The target is a GNAT family acetyltransferase from Streptococcus.

Target sequence: MESLANDLVDCPPGKELSDKYFLGFWDKERLVAILDLIDGYPTEDTAYIGLFMVDSRLAGQGLGSKIIAELLSQLATHFKKVRLGYVESNPQASHFWSKVGFCPTGEVKELAGKTIVIAEYALDEY

Starting minibinder sequence: MKIKTIYLVEVRIREVDEDTYKLELDFVDLDGDSFYLSVEVESKEDAKEIYKKIAKASDEKKKEKKPDLWE

Predicted starting complex, target first:
């Protein structure tokens, strides 16, 4: 259950490898999480999260929500919204993204036999 | 908190219990320092799927550097 975001895989339509970033998050000297980010998907004002995982030894400590809050703060200077998909049948992911402020858009995708809920966070409402 | 690009170096999958697998991941940053992350999953198939996603994402970034998005 450590992968909270799932999945637009390799290179979304209309994007290049240069639009993808694979990021680590450090608390002091400790790597605590990893995240896959796509710059400008599906529109240039949107950042897309393709994968987000927190170290299992640190799970359940509220660290994931703190990390996402920090990321959203930094993305707000470059983007108008953040978009992601999570597996509908994963209640931990559903609860997590709702708690940090993502709202389902009403869109869903079918991928590898699973339903992916699409959710967004509006960065420009401050 | 620090946010930087990282690269996957090595993956180990270890069976902990009948239905629990541990995915152990070693990364390096641009300065060559090494870092460790571990993830527990409920099946070997999930471990392999997660490994493939991380390896793909990390490998693509080795070929194309864009650290300036944040800096």
């Amino acid at each position: 259950m450590e992968s909270l975001a799932n999945d637009l895989v390799d290179c979304p339509p209309g994007k290049e490898l240069s639009d993808k970033y694979f990021l680590g998050f450090w608390d002091k000297e400790r790597l605590v999480a990893i995240l896959d980010l796509i710059d400008g998907y599906p529109t240039e004002d949107t950042a897309y999260i393709g994968l987000f995982m927190v170290d299992s030894r640190l799970a359940g400590q509220g660290l994931g929500s703190k990390i996402i809050a920090e990321l959203l703060s930094q993305l707000a200077t470059h983007f108008k919204k953040v978009r992601l998909g999570y597996v509908e049948s994963n209640p931990q992911a559903s609860h997590f993204w709702s708690k940090v402020g993502f709202c389902p858009t009403g869109e869903v995708k079918e991928l590898a036999g699973k339903t992916i809920v699409i959710a967004e966070y509006a960065l420009d409402e401050y | 908190m620090k946010i930087k690009t990282i690269y996957l170096v090595e993956v180990r999958i270890r069976e902990v219990d009948e239905d629990t697998y541990k995915l152990e991941l070693d990364f390096v940053d641009l300065d060559g320092d090494s870092f460790y992350l571990s993830v527990e999953v409920e099946s070997k198939e999930d471990a392999k799927e997660i490994y493939k996603k991380i390896a793909k994402a990390s490998d693509e970034k080795k070929k194309e550097k864009k650290p300036d998005l944040w800096e």

All structures and outcomes described here are computed predictions, and none rests on a binding measurement.

## Round 1: A57→D

Binder A57, in the helix, lies against target F22. The model says that A57→D weakens the interface. The aspartate forms a salt bridge with target K20 but gives up the aromatic ring, suggesting that an ion pair does not repay the cost of placing a charge beside this nonpolar surface.

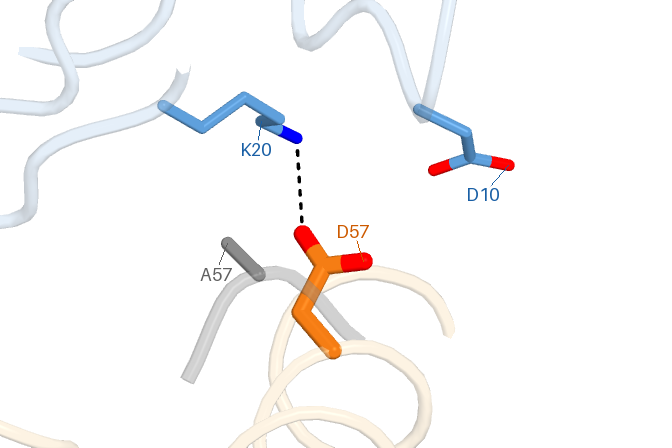
A57→D near target D10 and K20, with the old binder laid onto the new pose, the old side chain gray, the new one orange and target residues blue. Dashes in these pictures mark polar contacts in a single prediction; the text follows the consensus of the predictions, so the two can differ.

## Round 2: S38→V

Binder S38, in the fourth strand, hydrogen-bonds to target D55 and S56 through its backbone, and to D55 through its hydroxyl. Modeled as valine, it appears to leave binding unaffected, and the edit is not kept. V38 retains the backbone bonds and touches target R57, so the hydroxyl seems dispensable.

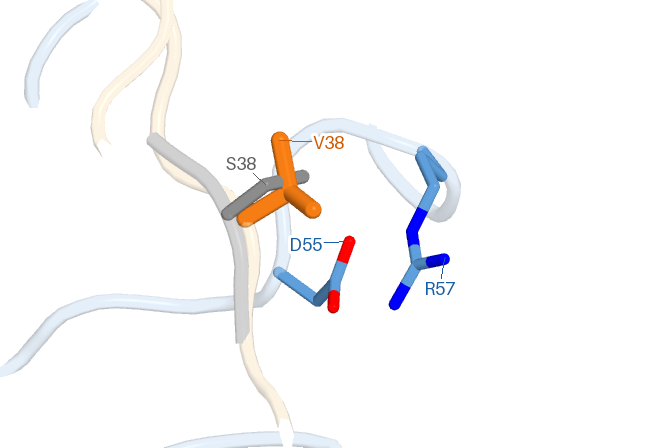
S38→V beside target D55 and R57.

## Round 3: K61→E

Binder K61, just past the helix, touches target K20 and Y21 and hydrogen-bonds to the K20 backbone. With K61→E, the complex is predicted to form about as readily, and the working design stands. E61 finds no lasting partner, which implies that the lysine's contacts contribute little net benefit.

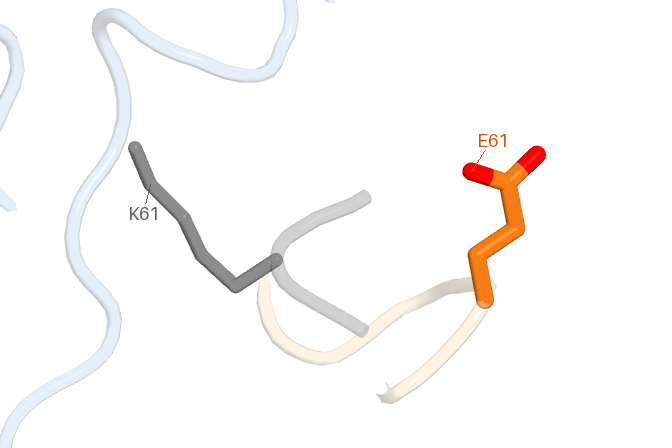
K61→E, with the old binder overlaid on the new pose and no target residue close enough to draw.

## Round 4: K2→W + K66→Q

Binder K2 pairs its backbone with that of target W26, while binder K66, in the tail, rests on target S18 and Y21. Predicted binding strength for the variant is lower than for the working design. Both new residues keep those contacts and add backbone-directed hydrogen bonds, to target K28 and S18 respectively. However, binder M1 leaves target F25 and the fourth strand loosens at target D55 and S56. These losses may outweigh the gains, though neither edit can be blamed alone.

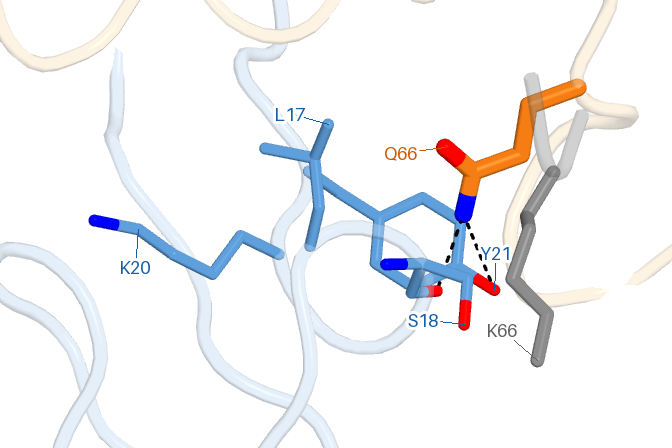
K66→Q among target L17, S18, K20 and Y21.

## Round 5: I6→M

Binder I6, following the first strand, bonds to the backbone of target F22 and nestles among F22, L23, G24, W26 and L31. Versus the working design, I6→M is predicted to be a much weaker binder. The model cannot place it reliably, so its contacts are uncertain. The site plausibly needs the compact, branched shape of isoleucine as well as its hydrophobicity.

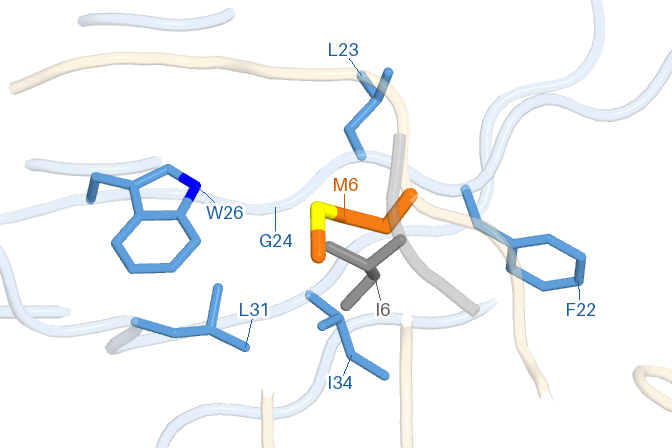
I6→M with target F22, L23, G24, W26, L31 and I34.

## Round 6: S58→E + K66→E

Binder S58, in the helix, touches target F22, and binder K66 touches target S18 and Y21. Together the edits produce far looser computed binding. Neither glutamate holds on to the target, the binder repositions, and its I6, F27 and F35 all lose target L31. Charge near F22 may be unfavorable, as in round 1, but the two edits are not separated.

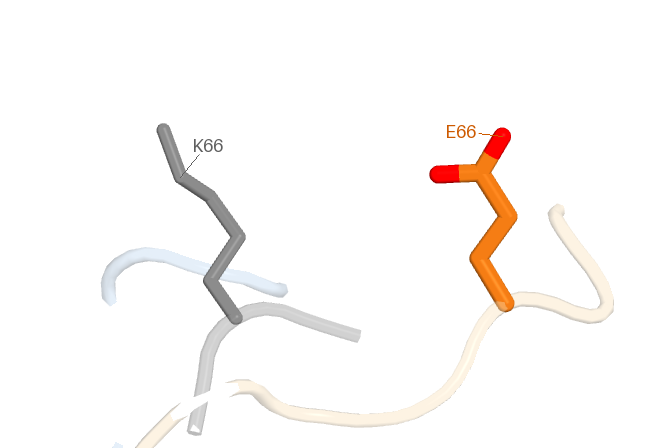
K66→E, with the old binder overlaid on the new pose and no target residue within drawing range.

## Round 7: F35→V + W70→V

Binder F35, in the fourth strand, covers target W26 and L31, while W70 in the binder's tail meets target L23, L37, L71, Q74 and L75. The model says that the pair weakens the interface. V35 keeps only W26, and V70 only L23 and Q74. Valine is probably too small for one or both surfaces.

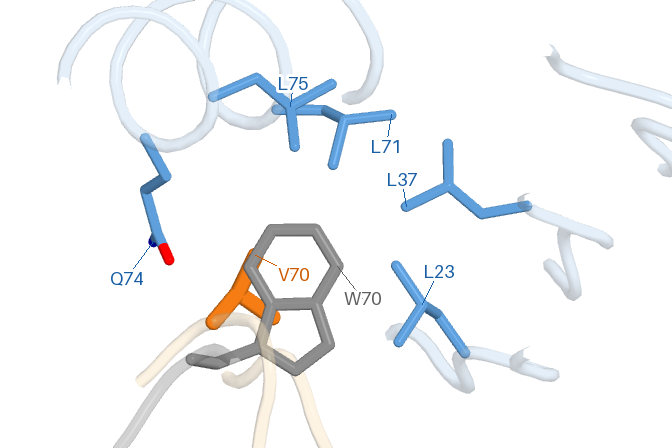
W70→V facing target L23, L37, L71, Q74 and L75.

## Round 8: F35→L + E60→Y

Binder F35 again starts on target W26 and L31, and binder E60, at the helix end, lies against target L17. The modeled combination appears to impair binding. L35 misses L31, as valine did, and Y60 settles on nothing. Both smaller residues at position 35 also accompany the loss of target L31 by binder I6 and F27, hinting that the ring supports this cluster, although neither is tested alone.

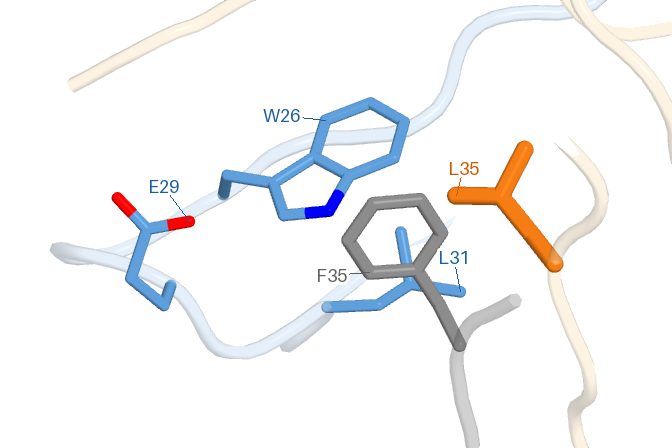
F35→L near target W26, E29 and L31.

## Round 9: I6→F + K61→E

Binder I6 occupies the site around target F22, W26 and L31, and binder K61 touches target K20 and Y21. With both edits, the complex is expected to form far less readily. F6 keeps its backbone bond but rests only on target G24 and W26, E61 hardly reaches the target, and the binder sits differently. Since K61→E alone is neutral, the likely cause is a ring that fits the isoleucine site poorly.

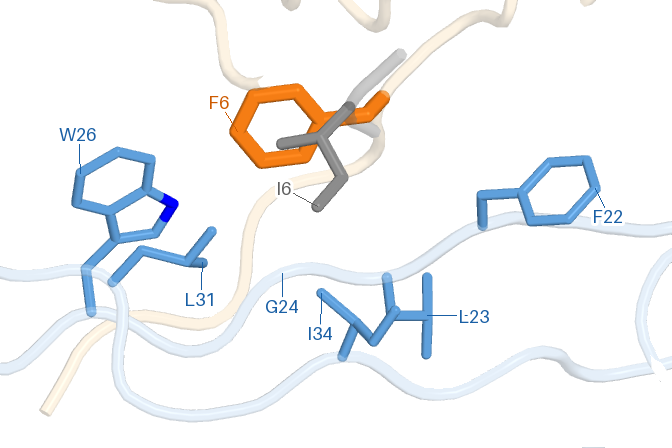
I6→F among target F22, L23, G24, W26, L31 and I34.

## Round 10: F27→L

Binder F27, in the third strand, contacts target F22, L31 and I34. Predicted binding strength for F27→L is higher, and the variant becomes the working design. Leucine only grazes those residues, so local contacts do not explain the gain. Elsewhere, binder I3, I50 and K53 reach target L71, N6 and the L8 backbone respectively, while binder I54 and K66 lose contacts. The smaller side chain may let the surrounding structure settle more favorably.

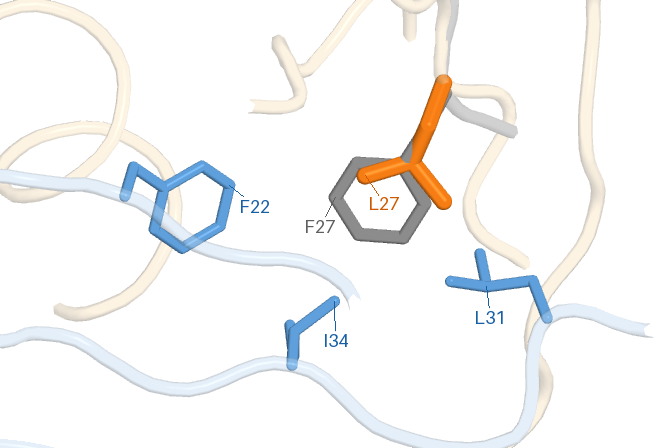
F27→L opposite target F22, L31 and I34.

## Round 11: Y36→T

Binder Y36, in the fourth strand, leans on target R57. Versus the working design, Y36→T is predicted to be about as good a binder, and it is not adopted. Threonine makes only marginal contact, while binder S38 takes up R57, so the ring seems unnecessary.

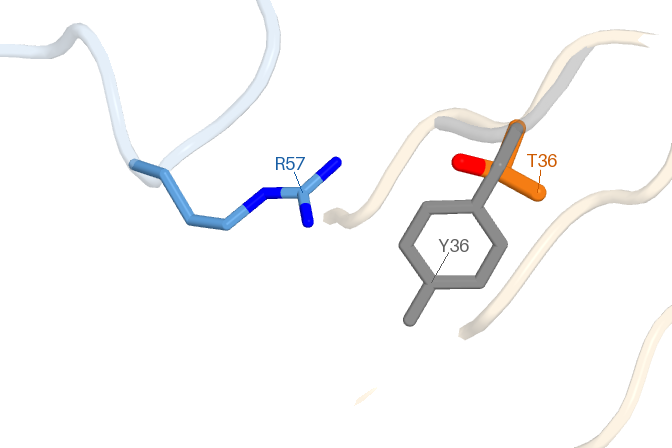
Y36→T beside target R57.

## Round 12: Y36→D + S38→L

Binder Y36 touches target R57, and the backbone of binder S38 bonds to target D55 and S56. The two edits produce roughly equivalent computed binding and are not carried forward. D36 forms a salt bridge with R57, and L38 rests against that arginine with its backbone bonds intact. The ion pair may add little because water competes for both charges.

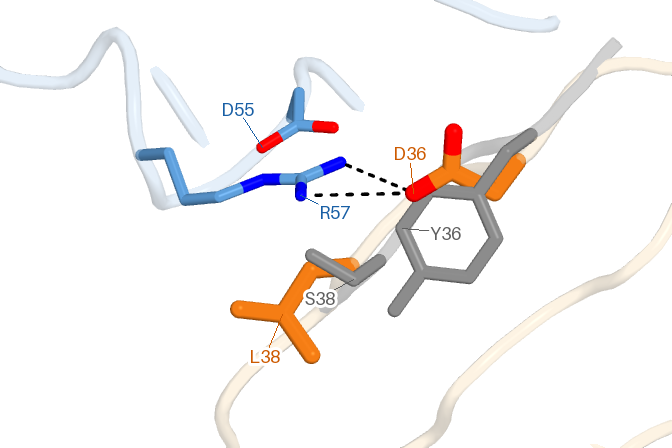
Y36→D + S38→L with target D55 and R57.

## Round 13: I50→A + K61→L

Binder I50, in the helix, contacts target A5, N6 and M53, whereas binder K61 now only brushes target L17. The model says that these edits weaken the interface. L61 gains target K20, Y21 and F22, but A50 scarcely reaches M53, and binder K53 and A57 also lose contacts. Reduced helix packing is a plausible cause, though the edits are not tested apart.

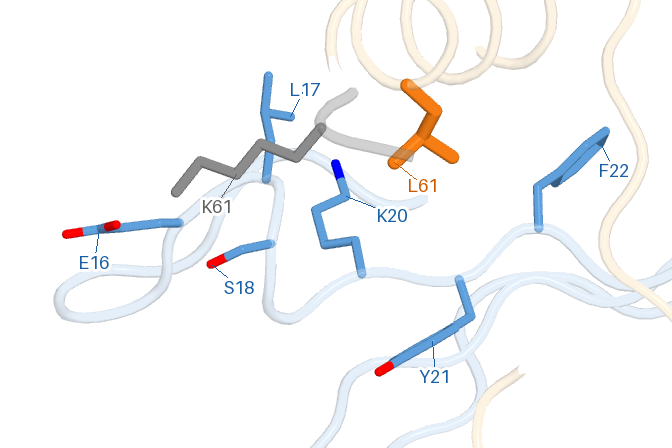
K61→L near target E16, L17, S18, K20, Y21 and F22.

## Round 14: I3→K

Binder I3, in the first strand, sits against target L23, F25 and L71. Modeled as lysine, it appears to leave binding unaffected, and isoleucine stays. K3 keeps F25 and hydrogen-bonds to target Q74, so its aliphatic stem and polar tip may together offset the lost packing.

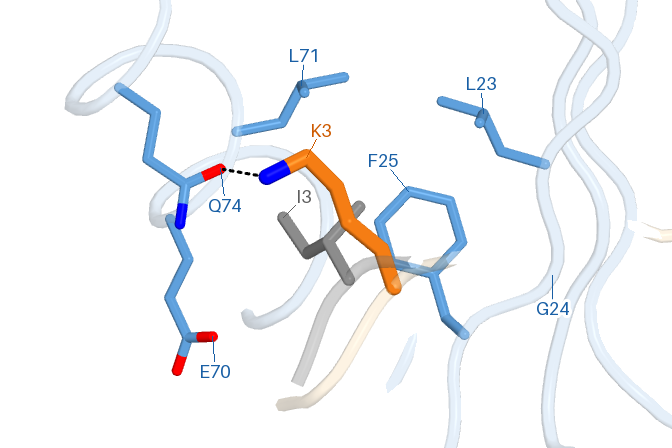
I3→K among target L23, G24, F25, E70, L71 and Q74.

## Round 15: L37→V

Binder L37 extends from the fourth strand to target L31, V32, I34 and D55. After L37→V, the complex is predicted to form much less readily. Valine reaches only L31, and binder S38 and E40 lose backbone hydrogen bonds to target D55 and S56. Leucine's extra length probably both fills the site and holds the strand in position.

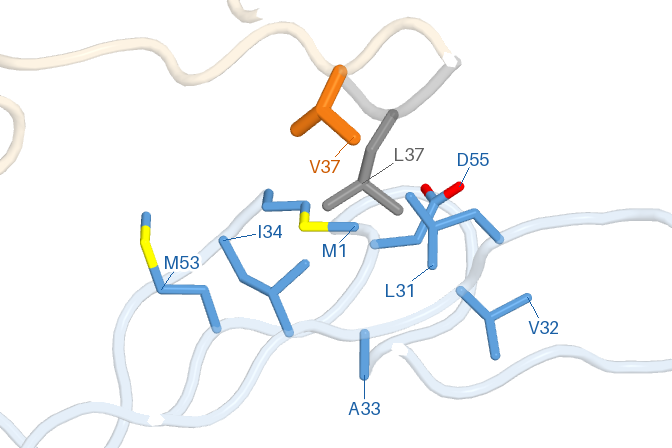
L37→V with target M1, L31, V32, A33, I34, M53 and D55.

## Round 16: K4→M + Y36→E

Binder K4 pairs its backbone with target G24 and lies along target W26, while binder Y36 touches target R57. Computed binding strength seems level with the working design, which is retained. M4 reproduces the lysine's contacts, suggesting that the charge is not needed there. E36 forms a salt bridge with R57, again without evident net benefit.

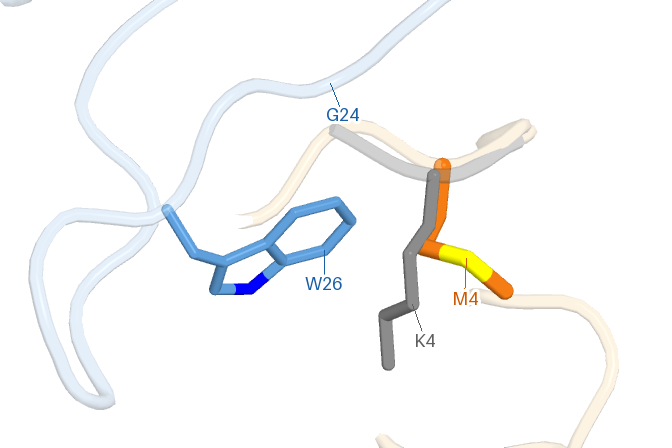
K4→M beside target G24 and W26.

## Round 17: I54→G

Binder I54, in the helix, presses against target I34 and M53. Versus the working design, I54→G is predicted to be the weaker binder. Glycine makes no persistent contact, and neighboring binder I50 and K53 lose target N6 and L8. The edit probably leaves a hydrophobic gap and may also destabilize the helix.

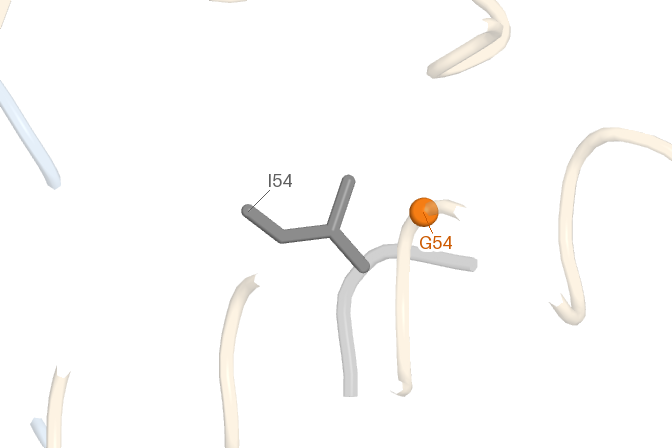
I54→G, with the old binder overlaid on the new pose and no target residue near enough to show.

## Round 18: Y36→E + K61→A

Binder Y36 rests on target R57, and binder K61 only skims target L17. The pair produces tighter predicted binding and is carried forward. E36 makes only glancing contacts this time, while A61 settles against target Y21 and F22 and binder K62 pairs its backbone with target K20. A small residue may let this loop approach more closely. The neutral result with E36 in round 16 fits that reading, but K61→A is never tested alone.

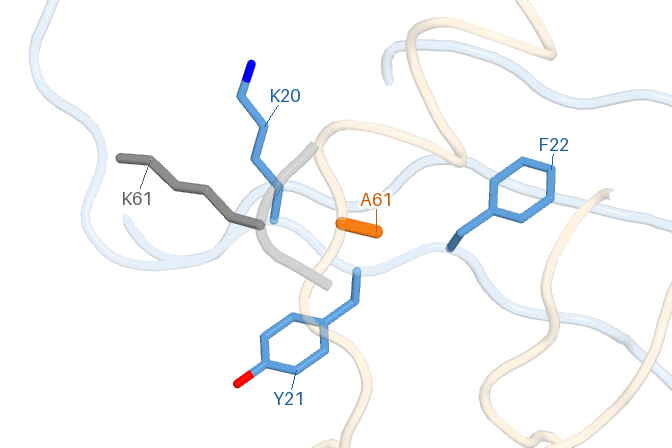
K61→A near target K20, Y21 and F22, with the old binder overlaid on the new pose.

## What the predictions favor

The best design overall carries F27→L + Y36→E + K61→A. It is predicted to bind far better than the starting design, with a confidently modeled interface.

Final sequence: MKIKTIYLVEVRIREVDEDTYKLELDLVDLDGDSFELSVEVESKEDAKEIYKKIAKASDEAKKEKKPDLWE

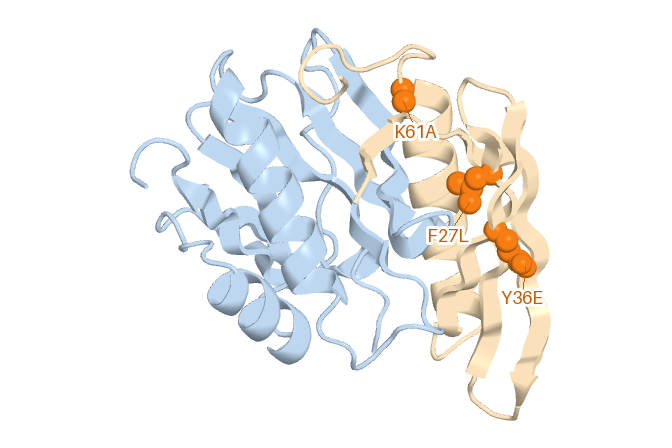
The final complex, with the target pale blue, the binder pale orange and side chains that differ from the start as orange spheres.

The predictions favor a binder that combines backbone hydrogen bonding with closely fitted hydrophobic side chains. Binder residues 2, 4 and 6 pair with the target strand at W26, G24 and F22, and binder residues 38 and 40 bond to the target's D55–S56 loop. Binder I6 and L37 appear the most demanding, since even other hydrophobic residues cost a great deal. Binder position 54 favors a substantial nonpolar side chain against target I34 and M53. Paired edits suggest, less firmly, keeping binder F35, I50 and W70.

Greater bulk is not always favored. Leucine outperforms phenylalanine at binder position 27, and alanine at 61, together with glutamate at 36, accompanies closer loop contact with target K20 to F22. Binder positions 3, 4, 36 and 38 tolerate the different chemistries tried, and salt bridges to target R57 bring no evident gain. The predictions argue against reshaping binder I6, shortening L37 or stripping the helix of its nonpolar side chains, and against acidic residues facing target F22 at binder position 57 and possibly 58.